Scientist: The target is a protein-tyrosine-phosphatase from Bacillota: MIKILFVCHGNICRSPMAEFVMKDLVQKAGLADQFYIASAATSTEEIWNGVGNPVYPPAKAELARHGIGCEGKRAVQLTRKDYEKFDYLIGMDSANIRNMHRMLGGDPEGKIFRLLSFAGFEEDISDPWYTGNFEVTYRDVDRGCHGLMEYLQTTGSEESRIPAGR

The starting binder is a nanobody: QWQLVESGGGLVQAGGSLRLSCTASGFSISTKVLGWYRQTAGNEREWVAFIFPNGGTVYADSVKGRFTISRDNAKNTVYLQMNSLKPEDTAVYYCAAQEYGRRLYSWGQGTPVTVSS

Predicted structure:
């Protein structure tokens, strides 16, 4: 079983999009039972009295335009136990990567990646909460998730699965 | 005290237009995400539109092409221009202001809109 955690700042836009796009991809490939896919935040800003906010309405609407549901998802905070639990911890931007290194005490097993690197890009996925452009964010998330799926399918028998940045 | 006050609601025939206004007091809207929600009796509030500090706008599919959200930072006011109104647009319309990392910063008291066939 491959365990994947997508991470962004608030866990209401980018990382839920990635979670549900990837769930949809593995389901359509008939591989859903081989994956455990979740998402979390580097910040508590979207979590109030222990209860996370739902997926942001325009992000939910954008997923729905692509036939993808996100019912029941609420923001949760990344914890140190997540490092041991997951095989891949995948941030949306450089700030997510820096914050994961800080919050998790480093990356001794090489598990922390930026999503678009799997699609061959050294780029950040912009936070649509600031840009207002959920279509562009979805496009970038979708490209990253397809790249990740291809990486996992072509290197599934190898013991090391570190993206070469290629 | 932070407040939002909606106005401009009323009774209108299907196909008509209304312009809603929401004026903020006690804080500046210039750095906030502003938006409109609506609610019918017995249902949860439904997202309608947001306008972002950079001027970007997003709309629910049910209103896209018919409604336009805008802001005037100098007047500390956000607007919703509602054209081609349908009976299904009948609701109480609420203005909301949000800051990054918060569900909602503040709510107005609502302005009722009734669209008759």
């Amino acid at each position: 079983m491959i365990k994947i955690l997508f991470v962004c700042h608030g866990n209401i836009c980018r990382s839920p999009m990635a979670e549900f796009v990837m769930k949809d991809l593995v389901q359509k490939a008939g591989l859903a039972d081989q994956f455990y896919i979740a998402s979390a935040a580097t910040s508590t800003e979207e979590i109030w009295n222990g209860v996370g906010n739902p997926v942001y309405p325009p992000a939910k609407a954008e997923l729905a335009r692509h036939g993808i549901g996100c019912e029941g998802k609420r923001a949760v905070q990344l914890t140190r136990k997540d490092y041991e639990k997951f095989d891949y911890l995948i941030g949306m931007d450089s700030a997510n990567i820096r914050n994961m290194h800080r919050m998790l005490g480093g990356d001794p097993e090489g598990k922390i990646f930026r999503l678009l690197s799997f699609a061959g890009f050294e780029e950040d996925i912009s936070d649509p909460w600031y840009t207002g452009n959920f279509e562009v964010t979805y496009r970038d998330v979708d490209r990253g998730c397809h790249g990740l799926m291809e990486y996992l399918q072509t290197t599934g028998s190898e013991e090391s699965r570190i993206p070469a940045g290629r | 005290q932070w407040q939002l006050v909606e106005s401009g609601g009323g009774l209108v025939q299907a196909g008509g237009s209304l312009r809603l206004s929401c004026t903020a007091s006690g804080f500046s809207i210039s750095t906030k995400v502003l938006g409109w929600y609506r609610q019918t009796a017995g249902n949860e509030r439904e997202w309608v539109a947001f306008i972002f500090p950079n001027g970007g706008t997003v709309y629910a599919d049910s209103v896209k092409g018919r409604f336009t959200i805008s802001r005037d930072n100098a007047k500390n006011t956000v607007y919703l221009q509602m054209n081609s109104l349908k009976p299904e647009d009948t609701a109480v319309y609420y203005c909301a202001a949000q800051e990054y990392g918060r569900r909602l910063y503040s709510w107005g008291q609502g302005t009722p809109v009734t669209v008759s066939s």

How does it sit on the target?

Colleague: All the structures and outcomes here come from computer models, with no experimental test behind them. Numbering runs sequentially along each chain, without an antibody scheme. The binder's framework W47 and CDR2 residues F50 and V58 cover the target's stretch from Y56 to P58. Binder F52 lies against target W129, G132 and F134, while V33 in CDR1 also meets that tryptophan. CDR3 reaches toward target H9, E46 and W48, and framework D61 forms a salt bridge with target R65.

Scientist: Call the best design so far the parent. What does the first swap, Q98->E, do to it?

Colleague: It is predicted to be helpful and is carried forward. This CDR3 glutamine rests against target Y56 and hydrogen-bonds to it. Glutamate, similar in shape but negatively charged, keeps the bond with less close contact, while binder R103 loses its hydrogen bond to target N53 and no longer sits near target R74. Easing that repulsion between arginines may contribute.

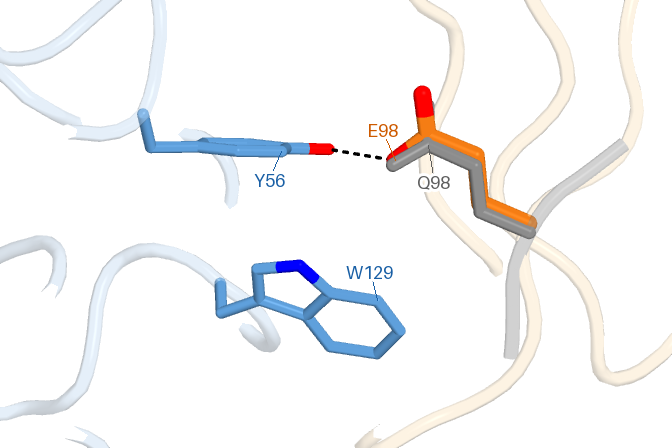
Q98->E is shown with target Y56 and W129, with the old side chain gray, the new one orange and target residues blue. Each close-up shows one of several predicted models, with close polar atoms joined by dashes; a bond that most other predictions lack is treated as absent in the text.

Scientist: What about G56->N + R103->Y?

Colleague: The pair is predicted to be helpful, giving a new parent. In CDR2, glycine only grazes target T131, whereas asparagine hydrogen-bonds to its backbone and rests on G132. In CDR3, the parent's arginine forms a salt bridge with target E46 and contacts N53, P54 and Y56, but tyrosine merely brushes N53. The new backbone bond could explain the gain, though neither swap is seen alone.

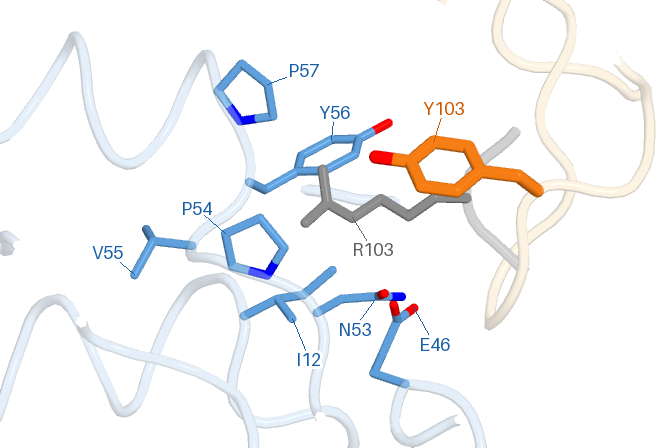
R103->Y is shown with target I12, E46, N53, P54 and Y56.

Scientist: How does F52->Y + E98->D fare?

Colleague: It is predicted to be very harmful. Of target W129, G132 and F134, the new tyrosine retains only G132, and binder V33 and Y100 also lose W129. The shorter aspartate still bonds to target Y56. A loosened hydrophobic cluster is a plausible cause, but either swap could be responsible.

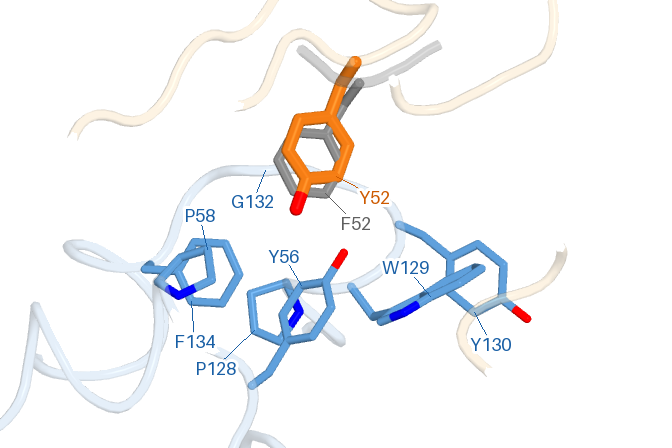
F52->Y appears among target Y56, W129, G132 and F134.

Scientist: And P53->V?

Colleague: That step is predicted to be harmless, with no real gain, so the parent stays. Neither side chain makes a lasting contact with the target, and CDR2 apparently does not need proline's rigidity here.

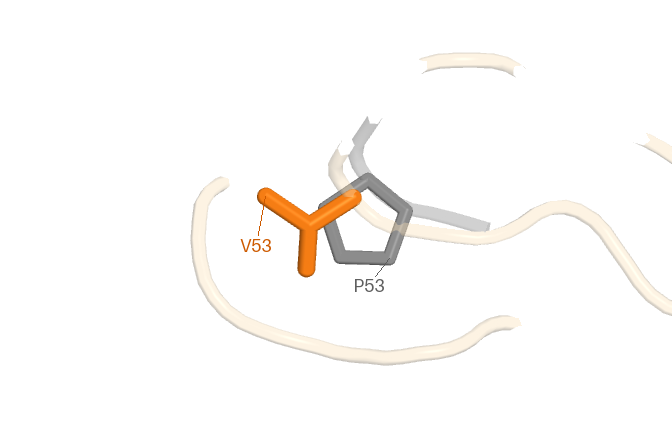
P53->V is shown with no target residue near enough to draw.

Scientist: What happens with Y100->P?

Colleague: The prediction is that it is harmless, leaving the design about level and the parent unchanged. This CDR3 tyrosine lies against target H9, E45, W129 and Y130, while proline holds on to none of them. The contacts do not explain why that costs so little, but they show that a residue can touch a lot and still be replaceable.

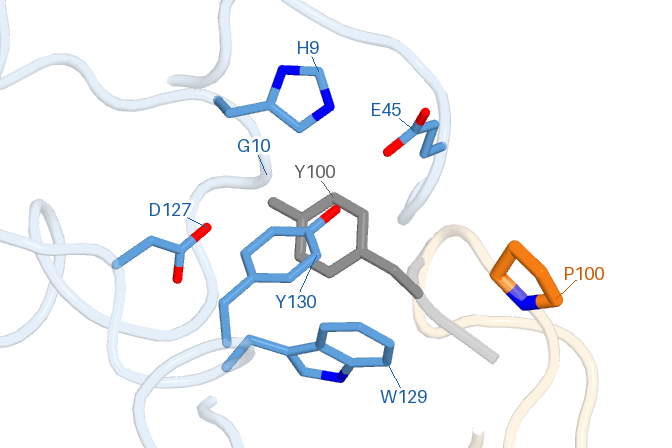
Y100->P is shown beside target H9, E45, W129 and Y130.

Scientist: What does N54->R + Y103->F do?

Colleague: This step is predicted to be harmful. Binder N54 in CDR2 hydrogen-bonds to the backbone of target T131, whereas the longer arginine only skims Y130 and T131. At binder position 103, a faint contact with target N53 becomes one with W48. Binder N56 gains a bond to the backbone of target G132, which may not make up for the lost asparagine.

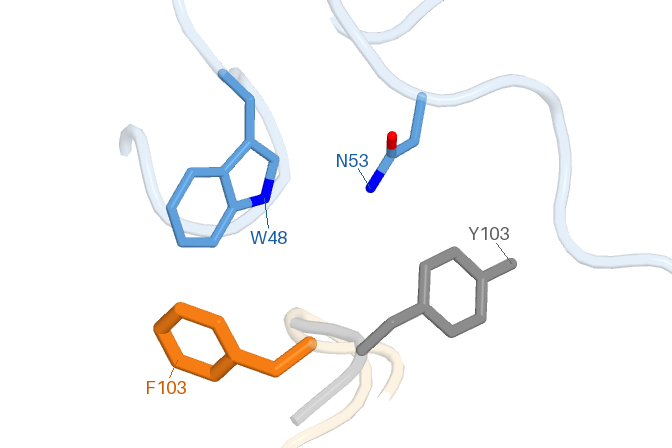
Y103->F appears with target W48 and N53.

Scientist: And N54->D + Y103->N, at the same positions?

Colleague: Together they are predicted to be very harmful. The variant cannot be placed reliably on the target, so its contacts are unknown. Aspartate lacks the amide that lets asparagine donate a hydrogen bond, which might break the link to target T131, but losing the aromatic ring at binder position 103 could matter too.

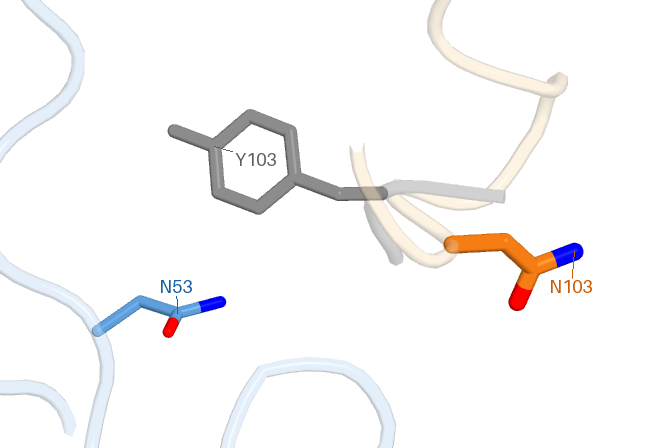
Y103->N is shown near target N53, with the variant laid onto the parent's pose.

Scientist: How about F52->M?

Colleague: It is predicted to be strongly harmful. Methionine still reaches target G132 and F134 but loses W129, and binder N56 slips off target G132. As a lone swap, this ties the loss to binder position 52. A flexible chain probably cannot replace a flat, rigid ring against the tryptophan, even though both are hydrophobic.

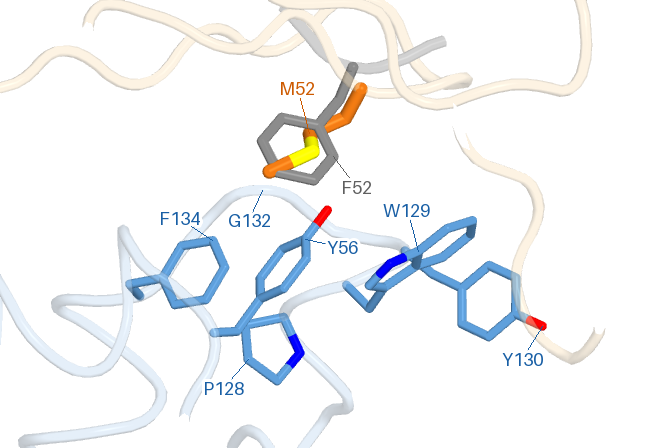
F52->M is shown among target W129, G132 and F134.

Scientist: What comes of F52->Y + Y59->Q?

Colleague: The combination is predicted to be harmful. The new tyrosine hydrogen-bonds to target Y56 but gives up W129 and F134. Binder position 59 bonds to target R65 through its own backbone, so glutamine preserves that link. This points tentatively to the tyrosine, whose hydroxyl may draw the ring out of its nonpolar seat.

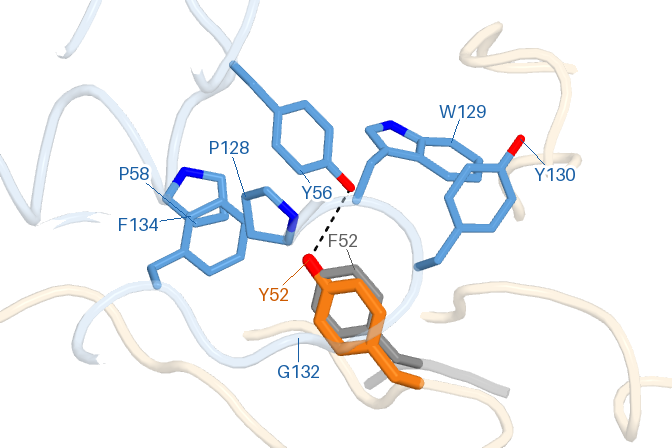
F52->Y is drawn with target Y56, W129, G132 and F134.

Scientist: And F52->Y + E99->T?

Colleague: A very harmful effect is predicted. Tyrosine again bonds to target Y56 and loses F134, though it keeps W129. Threonine drops the glutamate's slight touch on target W129. Elsewhere, binder V33 leaves that tryptophan and binder E98 loses its bond to target Y56. A new salt bridge from binder R102 to target D127 apparently does not compensate.

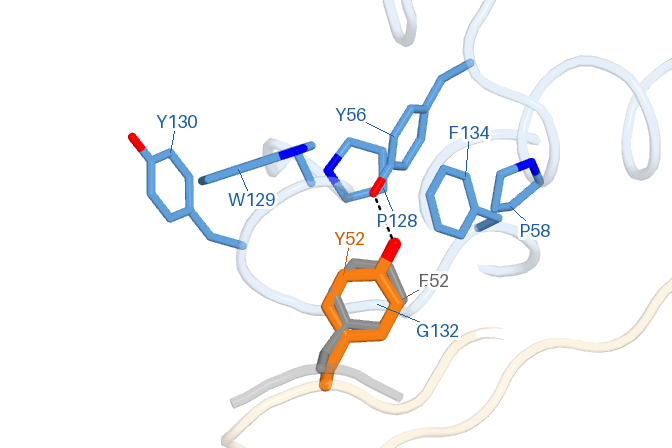
F52->Y appears beside target Y56, P58, W129 and F134.

Scientist: What about N54->T?

Colleague: This swap is predicted to be very harmful. Threonine keeps the backbone bond to target T131 and even nestles against that residue, while binder D61 sits less closely against target R65. Those contacts do not account for so large a loss. Threonine's branching near the backbone might suit the CDR2 loop poorly.

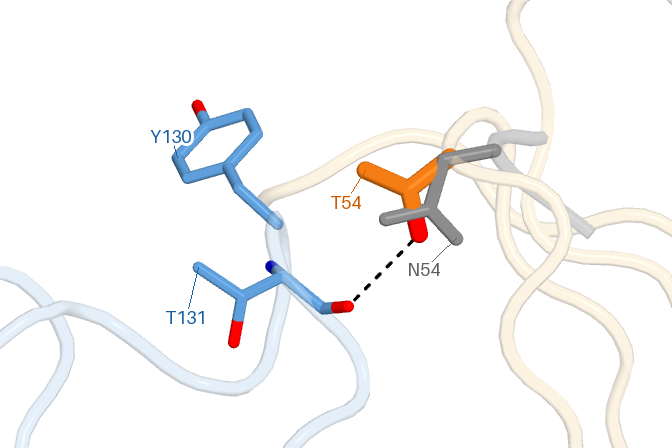
N54->T is shown with target Y130 and T131.

Scientist: And N54->W?

Colleague: It too is predicted to be very harmful. Tryptophan trades the backbone bond to target T131 for one to Y130 and lies against W129 and Y130, while binder R102 gains contacts of its own. Since both a small polar residue and a large aromatic one do badly, asparagine's particular geometry seems to count for more than added contact.

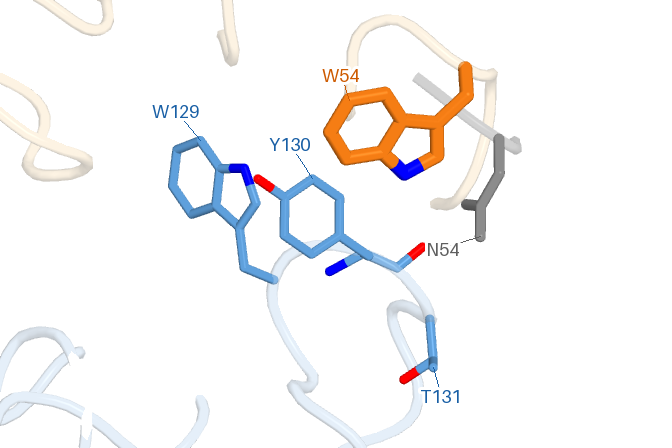
N54->W is shown with target W129, Y130 and T131.

Scientist: How does F52->Y + Y100->R turn out?

Colleague: The predictions mark it as harmful. The new tyrosine exchanges target W129 and F134 for a bond to Y56, and arginine keeps none of binder Y100's contacts. Proline sheds those same contacts harmlessly, so suspicion falls on F52->Y. That swap never appears alone, but every variant carrying it loses target F134 and fares worse.

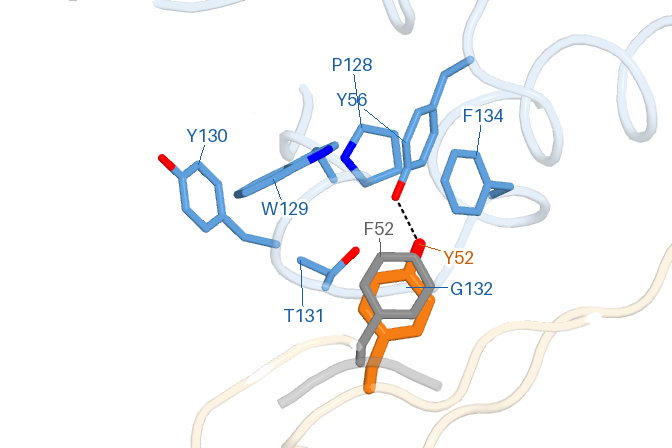
F52->Y is shown near target Y56, W129, T131 and F134.

Scientist: What does V33->D + Y100->D do?

Colleague: It is predicted to be severely harmful, and no dependable arrangement of the complex emerges. Both original residues rest on target W129. Putting negative charges beside that largely nonpolar ring, with target E45 and D127 nearby, is probably unfavorable, though the two effects cannot be separated.

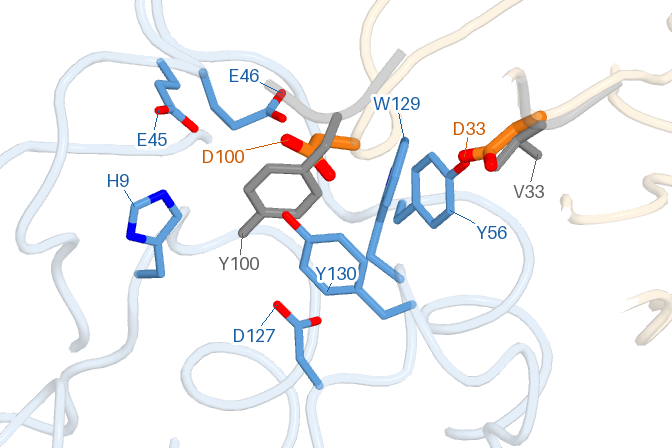
V33->D + Y100->D is laid onto the parent's pose, with target H9, E45, D127 and W129.

Scientist: And P53->V + E99->K?

Colleague: This step is predicted to be helpful, and both swaps enter the parent. Valine, like proline, has no lasting target contact, and lysine loses the glutamate's light touch on target W129. Around them, binder E98 moves its hydrogen bond from target Y56 to W129, and binder W47 gains target A61. Because P53->V alone changes little, the lysine probably matters, alone or with the valine. Reversing the charge may suit a surface bearing target E45, E46 and D127, or may reshape CDR3.

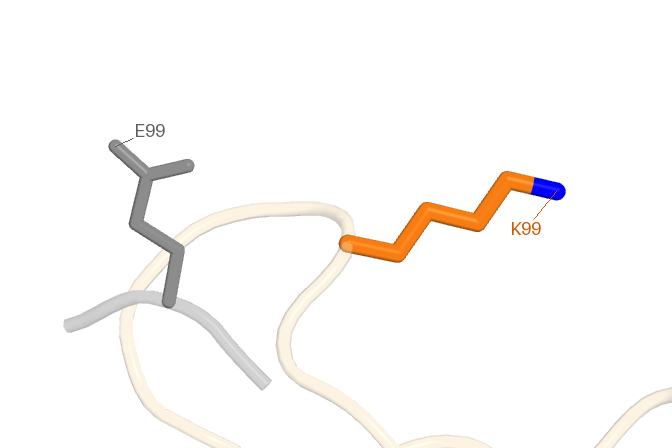
E99->K is shown with the old binder laid onto the new pose and no target residue within drawing distance.

Scientist: What happens with Y103->S?

Colleague: The swap is predicted to be very harmful. In this parent, the tyrosine is well seated against target I12, N53, P54, Y56 and P57, and its backbone bonds to target E46. Serine keeps none of this, and binder E98 loses its bond to target W129. A large ring seems necessary to cover that patch and hold CDR3 in place.

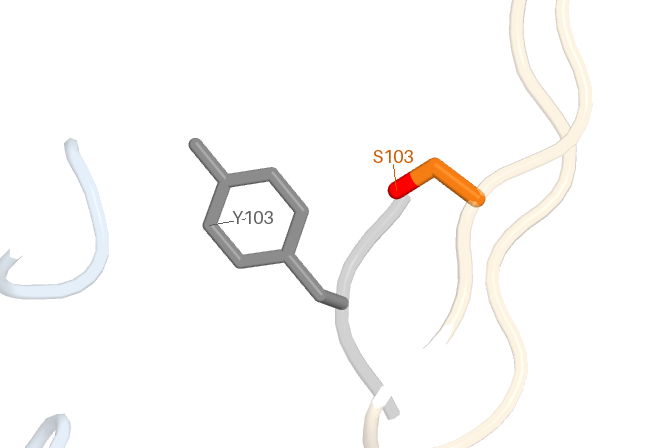
Y103->S is shown with the old binder laid onto the new pose and no target residue close enough to include.

Scientist: How about E98->R + Y103->H?

Colleague: The pair is predicted to be strongly harmful. Arginine loses the hydrogen bond to target W129 but forms a salt bridge with E46, while histidine retains only target N53 from the tyrosine's patch. Binder R102 also loses its links to target E45 and E46. The smaller ring may cover too little, or the two arginines may compete for the same acidic region.

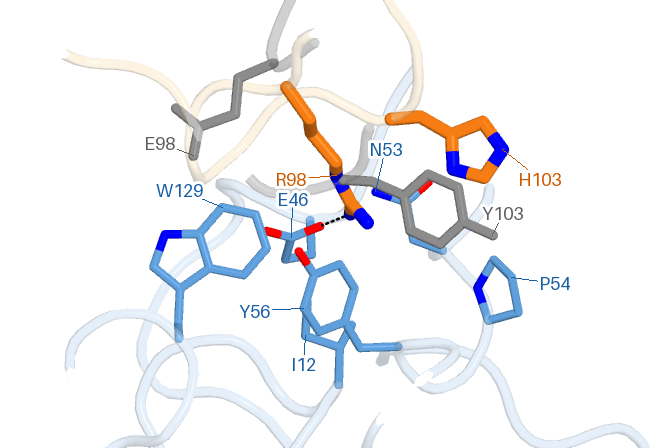
E98->R + Y103->H is shown with target E46, N53, Y56 and W129, with the old binder laid onto the new pose.

Scientist: Which design is best overall?

Colleague: The one carrying P53->V + G56->N + Q98->E + E99->K + R103->Y. It is predicted to be far better than the start, with a confidently modelled interface: QWQLVESGGGLVQAGGSLRLSCTASGFSISTKVLGWYRQTAGNEREWVAFIFVNGNTVYADSVKGRFTISRDNAKNTVYLQMNSLKPEDTAVYYCAAEKYGRYLYSWGQGTPVTVSS

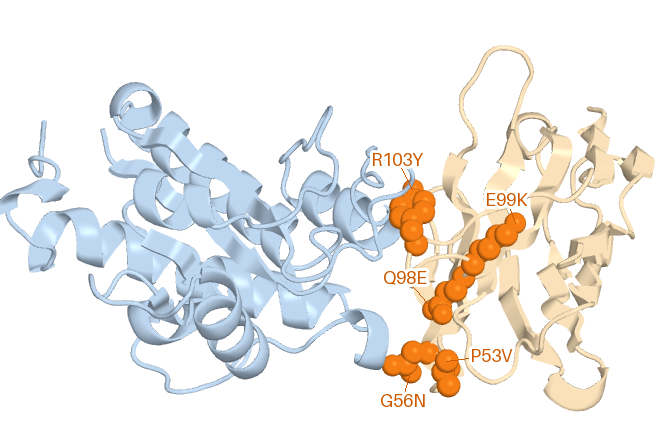
The whole final complex is shown with the target pale blue, the binder pale orange and side chains that differ from the start as orange spheres.

Scientist: So what does this target want from a binder?

Colleague: The predictions favor a hydrophobic core, with binder F52 against target W129, G132 and F134, and binder Y103 across target I12, P54, Y56 and P57. Binder V33, W47, F50 and V58 complete it, though none is varied alone. Beside it, they favor asparagines at binder positions 54 and 56, bonding to the backbone of target T131, with firmer evidence for 54.

In CDR3, the favored design has E98 bonding to target W129, lysine at 99, and R102 pairing with target E45 and D127. Binder positions 53 and 100 tolerate valine and proline respectively, at least in the parent where each is tried alone. The predictions argue against methionine or tyrosine at 52, replacing N54, shrinking Y103, and placing acids at 33 and 100 together.